Substitutions in a nanobody designed against an MmcQ/YjbR family protein

The target is an MmcQ/YjbR family DNA-binding protein from Rhizobiaceae, or possibly one domain of it.

Target sequence: MTHDEFAALALSLPGAVESAHFGTRDFRAPRIFATLPAPNRAALNFLPDQQALMGEVYGALFAAIPNKWGTRGWTHLHLKDCPHDVAESALTMAWKNVQPR

Starting nanobody sequence: EVQLQASGGGLVQPGGSLRLSCAASGINLGDVVASWYRQAPGKQREVVATIYDDGDTWYQDSVEGRFTISRDMAKNTVYLQMNSLKPEDTAVYFCNAESPLTDERDYWGQGTQVTVSS

Predicted complex (target, then binder):
Amino acid sequence: MTHDEFAALALSLPGAVESAHFGTRDFRAPRIFATLPAPNRAALNFLPDQQALMGEVYGALFAAIPNKWGTRGWTHLHLKDCPHDVAESALTMAWKNVQPR
Amino acid sequence: EVQLQASGGGLVQPGGSLRLSCAASGINLGDVVASWYRQAPGKQREVVATIYDDGDTWYQDSVEGRFTISRDMAKNTVYLQMNSLKPEDTAVYFCNAESPLTDERDYWGQGTQVTVSS
């Protein structure tokens, strides 16, 4: 999956807008729910339980970010050979987490 | 480019107070987890307080109730209010920022010395 394909999925979600910092594309609705920090890697605003579930179900496609963000649930997604339906589900999960209550 | 500028250290008597400041540029504090670390002579650097992007806070047990981490989003600055200072709080204090925008890379300010002695 390319960055543009990932971005298209992210921007299809209600209220999603793209911005960029340091050449890193980010997606907000209104808080940040996903980023593209590297050519083959996205980052997603998961909860810890979602991080554990997606790592269990999809194995090495998902990995906790090895820092304080990862401890709070933020998770890398490997984009190479990532199915569109997996990325779409992951983006929807992350998008729901940043919605107002 | 991300830069963190720490300031506000000094010499203070036991029971005194100091406020540390960490001005950030090149990144928005709403997108970071910010922390204060300290390193005493001959010891490893340790995390003292953390403020998360949603405003949630964490404190090391030895400082909870005495230290307060906060931020001013308009000034893009993180603060550490240190009250009831003890000699064991003597250390070089460093601010740190982590962001999902910068992947696994974190950023460090230069140290500011805090000395608590009678």
């Amino acid at each position: 999956m390319t960055h543009d394909e990932f971005a298209a999925l992210a921007l299809s979600l209600p209220g999603a807008v793209e911005s960029a910092h340091f050449g890193t594309r980010d997606f907000r609705a209104p808080r940040i729910f996903a980023t593209l920090p590297a050519p083959n890697r996205a980052a997603l605003n998961f909860l810890p339980d979602q991080q554990a579930l997606m790592g269990e179900v999809y194995g090495a496609l998902f990995a906790a970010i090895p820092n304080k963000w990862g401890t709070r649930g933020w998770t890398h997604l490997h984009l190479k050979d990532c199915p569109h339906d997996v990325a779409e589900s992951a983006l929807t999960m992350a998008w729901k987490n940043v919605q107002p209550r | 480019e991300v830069q963190l500028q720490a300031s506000g250290g000094g010499l203070v008597q036991p029971g005194g107070s100091l406020r540390l400041s960490c001005a950030a540029s090149g990144i928005n504090l709403g997108d970071v987890v910010a922390s204060w670390y300290r390193q005493a002579p001959g010891k490893q650097r340790e995390v003292v307080a953390t403020i998360y992007d949603d405003g949630d806070t964490w404190y090391q047990d030895s400082v909870e109730g005495r230290f307060t981490i906060s931020r001013d989003m308009a000034k893009n600055t993180v603060y550490l209010q240190m009250n009831s200072l003890k000699p064991e709080d003597t250390a070089v204090y460093f601010c740190n920022a982590e962001s999902p925008l910068t992947d696994e890379r974190d950023y460090w300010g230069q140290g500011t010395q805090v000395t608590v002695s009678s």

Both chains are numbered sequentially. The site includes a helical stretch of the target bearing Lys68, Trp69 and Arg72, and neighbouring strands and loops bearing His21, Phe22, Thr35, Arg41, Trp74 and His76. The binder's CDR1 and CDR2 lie mostly against the helix, while CDR3 extends across the strands. All structures and substitution effects are inferred by computation, and none is measured. Each mutant is built from the running best and compared with it.

Changing proline 100 to leucine in CDR3 seems to enhance predicted affinity. The proline packs against target Trp69 and Trp74 and makes a backbone hydrogen bond to Thr35. Leucine loses that bond, and a few contacts elsewhere lapse, but it stays on both tryptophans. Its branched, nonpolar side chain may fit the indole rings better, although the contacts alone do not explain the gain. This mutant becomes the running best.

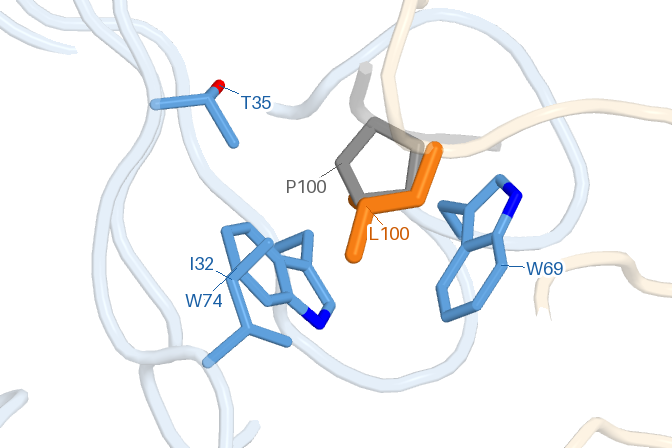
Proline 100 to leucine beside target Thr35, Trp69 and Trp74, with the old side chain gray, the new one orange and target residues blue. Each close-up shows one of several predicted models, with close polar atoms joined by dashes; only those that persist from model to model count as bonds in the text.

When leucine 100 to tyrosine, threonine 102 to serine and glutamate 104 to glutamine are introduced into CDR3, predicted binding is greatly weakened. No reliable complex emerges. Tyrosine may be too large for the space against target Trp69 and Trp74, and serine lacks a methyl group where threonine meets Phe22. Binder Glu104 only grazes target Arg41 beforehand.

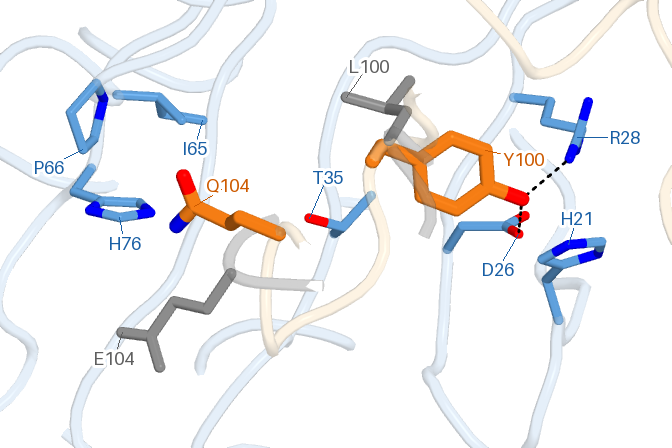
Leucine 100 to tyrosine and glutamate 104 to glutamine, with target His21, Asp26, Thr35 and His76.

Taken together, isoleucine 27 to methionine, threonine 50 to glutamine and glutamate 98 to tyrosine are predicted to be far worse. The binder cannot be placed with confidence. Its Ile27 has no consistent contact to lose, but Thr50 rests on target Lys68, and Glu98 forms both a salt bridge and a backbone-directed hydrogen bond with that lysine. Removing this carboxylate is a plausible cause, though it is not isolated.

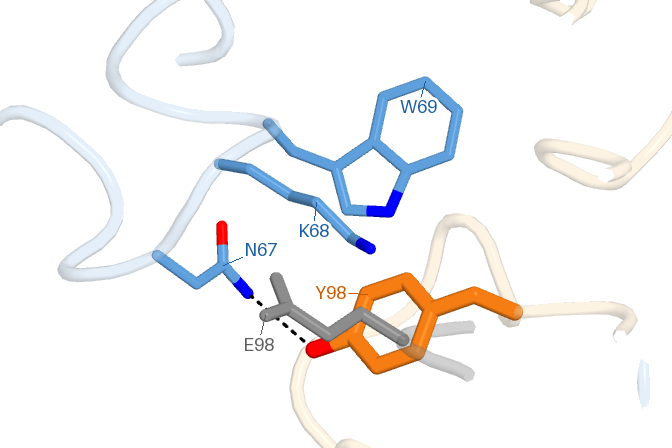
Glutamate 98 to tyrosine, with target Asn67, Lys68 and Trp69.

As for aspartate 54 to asparagine in CDR2, the modelled nanobody ends up binding worse. The aspartate forms a salt bridge with target Arg72, which the amide only brushes. Binder Thr50 also leaves target Lys68, and a salt bridge gained between binder Asp31 and target Arg28 does not compensate. Since the side chains are nearly identical in shape, charge is probably what matters.

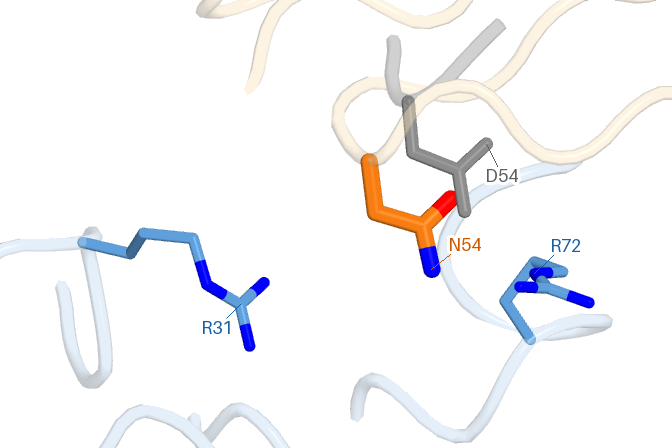
Aspartate 54 to asparagine, with target Arg31 and Arg72.

With valine 32 changed to phenylalanine in CDR1, affinity is expected to fall sharply. No dependable binding arrangement is found. The valine has only marginal contact with target Trp69, so lost contacts do not explain the result. The ring may disturb how the binder's loops sit in this sequence.

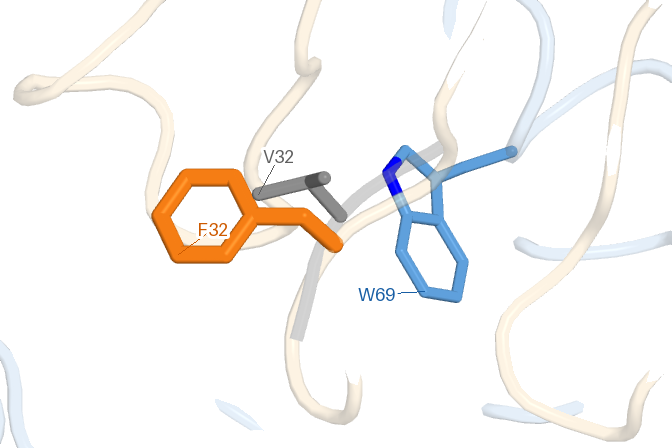
Valine 32 to phenylalanine, with target Trp69.

Under valine 33 to alanine, also in CDR1, predicted binding is worse. Alanine still touches target Lys68 and Trp69, but offers them less nonpolar surface. Binder Ser35 and Tyr52 pick up contacts with the lysine, while Thr50 loses its packing there and Glu98 its hydrogen bond to the lysine's backbone. Valine's bulk appears to help hold this region in register.

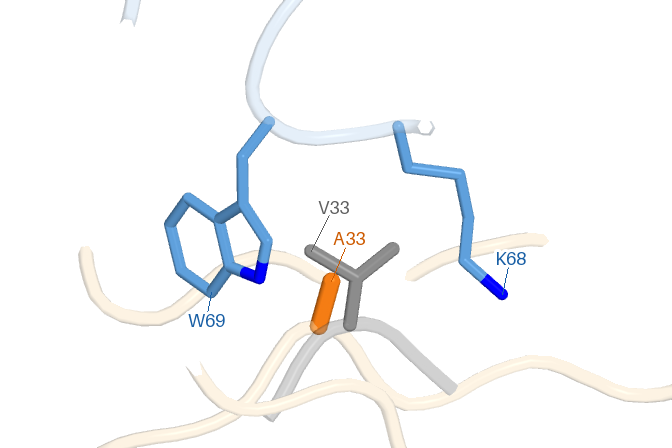
Valine 33 to alanine, with target Lys68 and Trp69.

Combining tyrosine 52 to phenylalanine, aspartate 53 to asparagine and aspartate 54 to glutamate seems to diminish predicted affinity. The new Phe52 and Asn53 preserve packing on target Arg72 and Trp69, respectively. The longer Glu54, however, pairs with target Arg31 in place of Arg72. This suggests that reach matters as well as charge, although the other substitutions may contribute.

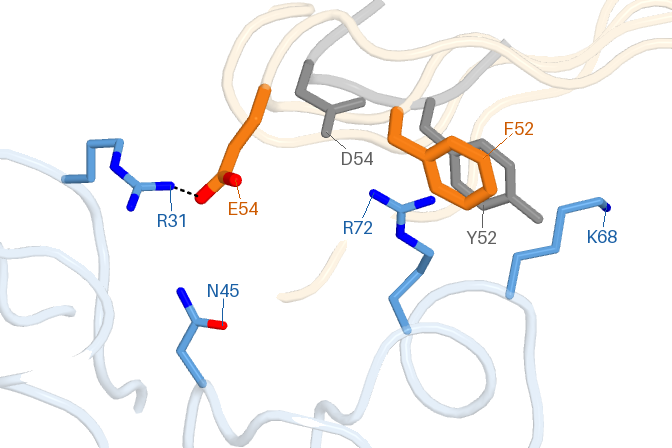
Tyrosine 52 to phenylalanine and aspartate 54 to glutamate, with target Arg31, Lys68 and Arg72.

When leucine 100 to glycine, leucine 101 to isoleucine and glutamate 104 to leucine are introduced, modelled binding is weakened. CDR3 shifts, with Gly100 making only glancing contacts and Ile101 taking over target Trp69 and Trp74 and a backbone hydrogen bond to Thr35. Position 101 thereby abandons target His21 and Asp26, while Leu104 remains peripheral. The loop seems to fill one patch at the expense of another.

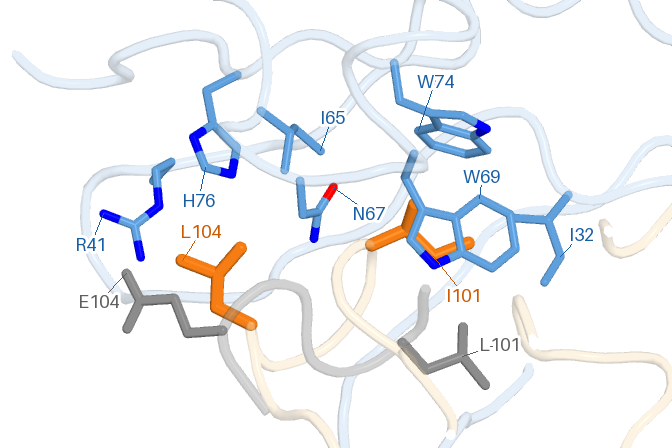
Leucine 101 to isoleucine and glutamate 104 to leucine, with the old binder laid onto the new pose near target Ile65, Trp69, Trp74 and His76.

The combination of tyrosine 52 to aspartate, glutamate 98 to arginine and glutamate 104 to glutamine is, by prediction, much worse. It yields no trustworthy complex. Arginine would put a positive charge where glutamate pairs with target Lys68, and aspartate removes the ring lying against target Arg72. Either could be responsible.

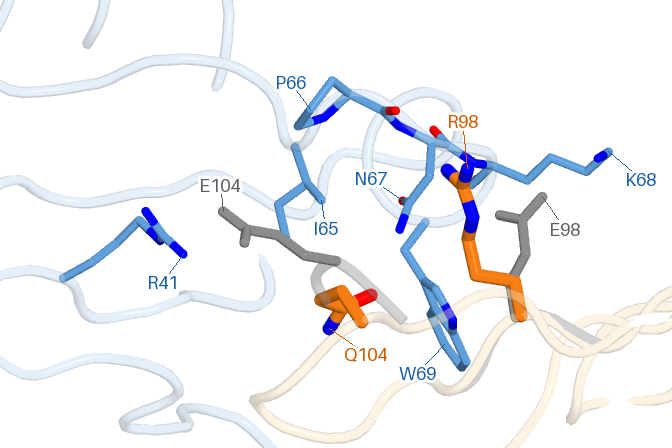
Glutamate 104 to glutamine and glutamate 98 to arginine, laid onto the earlier design's pose near target Arg41, Lys68 and Trp69.

As for aspartate 54 to asparagine, glutamate 98 to aspartate and leucine 100 to proline, the nanobody is expected to bind far worse. Its position on the target becomes uncertain. Asn54 and Pro100 have each already compared unfavourably with the residues they replace. Asp98 keeps its charge but may be too short to engage both the side chain and backbone of target Lys68.

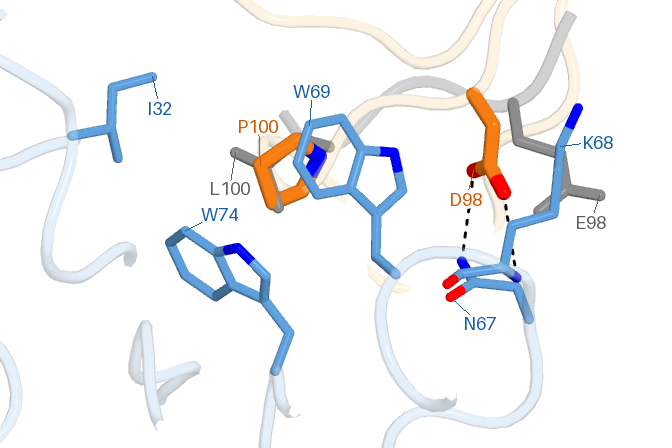
Glutamate 98 to aspartate and leucine 100 to proline, with target Lys68, Trp69 and Trp74.

With valine 32 to phenylalanine, leucine 101 to tyrosine and aspartate 103 to proline, predicted affinity stays about level. Tyr101 extends leucine's contacts with target His21 and Asp26 to Thr24, Ile32 and Thr35, and hydrogen bonds to Asp26 and Arg28. Pro103 rests on target Ile65, replacing faint contacts with Pro37 and Arg41. Phe32 now packs on target Phe22, so its effect evidently depends on context. Gains and costs may cancel, and the running best is unchanged.

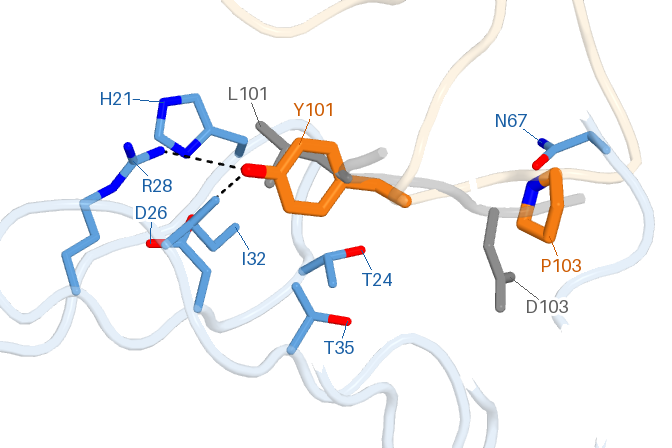
Leucine 101 to tyrosine and aspartate 103 to proline, with target His21, Asp26, Arg28 and Ile32.

Under tyrosine 52 to phenylalanine, leucine 101 to phenylalanine and aspartate 103 to glutamate, predicted binding is far better. Phe52 keeps the packing on target Arg72. Phe101 covers target Phe22, Thr24 and Ile32 as well as His21 and Asp26, with a backbone hydrogen bond to Thr24. Where Asp103 scarcely reaches the target, the longer glutamate forms a salt bridge with Arg41, hydrogen bonds to His76 and packs on Pro37 and Ile65. The contacts point to the CDR3 pair, without separating their contributions. All three substitutions pass into the running best.

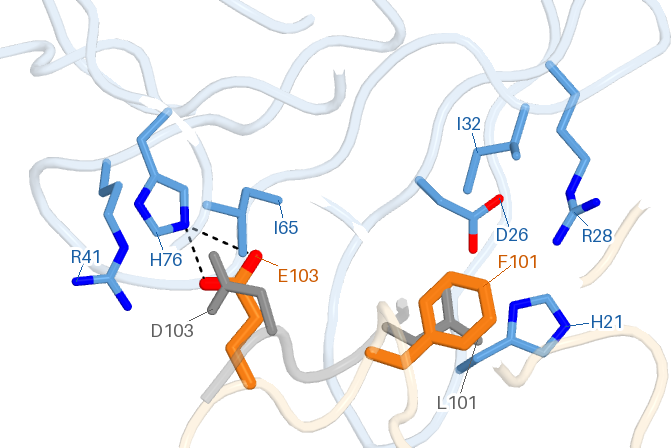
Leucine 101 to phenylalanine and aspartate 103 to glutamate, with target His21, Ile32, Arg41 and His76.

Combining phenylalanine 52 to glutamate, aspartate 56 to glutamine and serine 99 to glutamate seems to diminish predicted affinity severely. No credible docking remains. Target Arg72 stands to lose both the ring of binder Phe52 and its salt bridge with Asp56, and an acid at 52 apparently does not make up for them. Glu99 also adds charge where serine just skims target Trp69.

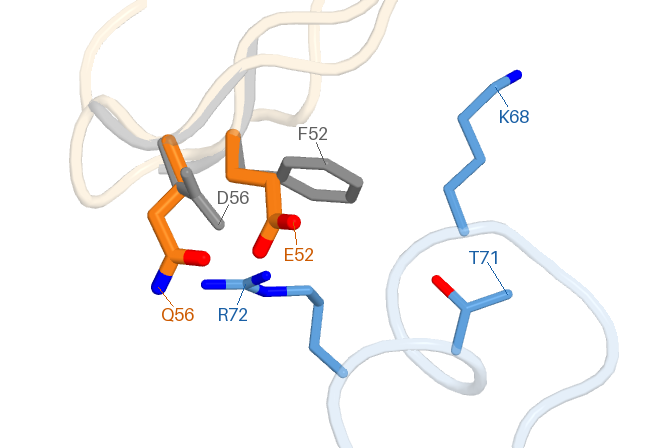
Phenylalanine 52 to glutamate and aspartate 56 to glutamine, laid onto the earlier design's pose near target Lys68, Thr71 and Arg72.

When glycine 26 to alanine, aspartate 54 to asparagine and aspartate 56 to threonine are introduced, computed binding is weakened. Position 26 remains at the fringe of target Phe22. Both aspartates' salt bridges to target Arg72 disappear, with Asn54 hardly touching it and Thr56 making no stable contact. Binder Asp53 pairs with the arginine instead, apparently an incomplete replacement.

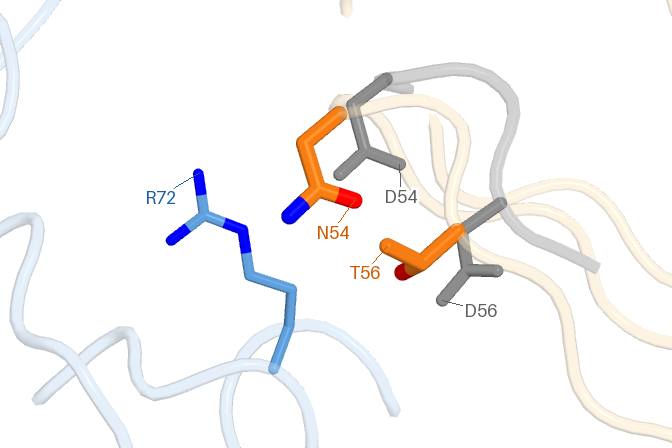
Aspartate 54 to asparagine and aspartate 56 to threonine, with target Arg72.

Together, aspartate 56 to serine, phenylalanine 101 to leucine and glutamate 103 to aspartate are predicted to be much worse. Ser56 offers target Arg72 a hydrogen bond in place of a salt bridge. Leu101 gives up target Phe22 and Ile32, and Asp103 loses the bonds to Arg41 and His76, although binder Glu104 moves onto the histidine. The result supports the value of the larger CDR3 side chains, with the caveat that position 56 changes too.

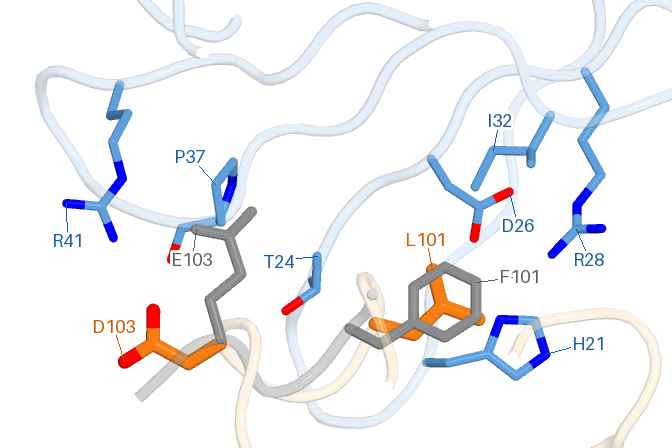
Phenylalanine 101 to leucine and glutamate 103 to aspartate, with target His21, Ile32, Pro37 and Arg41.

As for valine 33 to tryptophan, aspartate 56 to tryptophan and leucine 100 to tyrosine, the nanobody ends up binding far worse in the prediction. No convincing complex forms. Large rings replace compact side chains on either side of target Trp69 and may crowd it, while another displaces an acidic partner of Arg72.

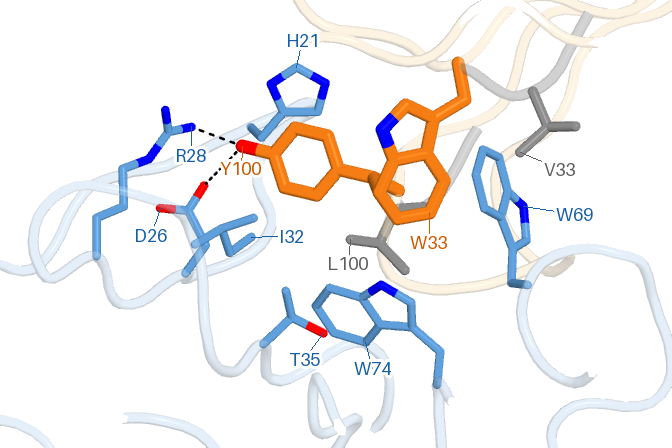
Leucine 100 to tyrosine and valine 33 to tryptophan, with target Thr35, Trp69 and Trp74.

The best design overall carries tyrosine 52 to phenylalanine, proline 100 to leucine, leucine 101 to phenylalanine and aspartate 103 to glutamate. It is predicted to bind far better than the starting nanobody, with moderate confidence in the modelled interface.

Final nanobody sequence: EVQLQASGGGLVQPGGSLRLSCAASGINLGDVVASWYRQAPGKQREVVATIFDDGDTWYQDSVEGRFTISRDMAKNTVYLQMNSLKPEDTAVYFCNAESLFTEERDYWGQGTQVTVSS

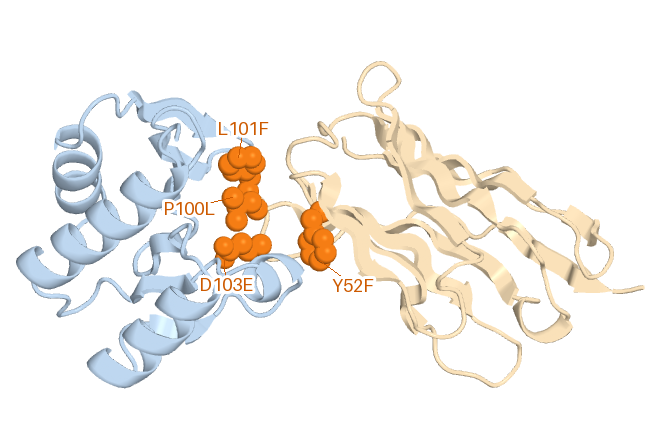
The whole final complex, with the target pale blue, the binder pale orange and side chains that differ from the start as orange spheres.

The predictions favour a binder that meets this target's basic residues with acids of suitable length: Asp54 and Asp56 for Arg72, Glu98 for Lys68, and Glu103 for Arg41 and nearby His76. They also favour medium-sized aliphatic side chains, Val33 and Leu100, around target Trp69, an aromatic ring at 52 against Arg72, and phenylalanine at 101 across the patch formed by His21, Phe22 and Ile32. They argue against neutralising these acids, altering their reach, removing the ring at 52, or making positions 33 and 100 much smaller or larger. Among these preferences, only Val33, Asp54 and Leu100 are supported by single substitutions, and the rest are inferred from combined mutants and their contacts.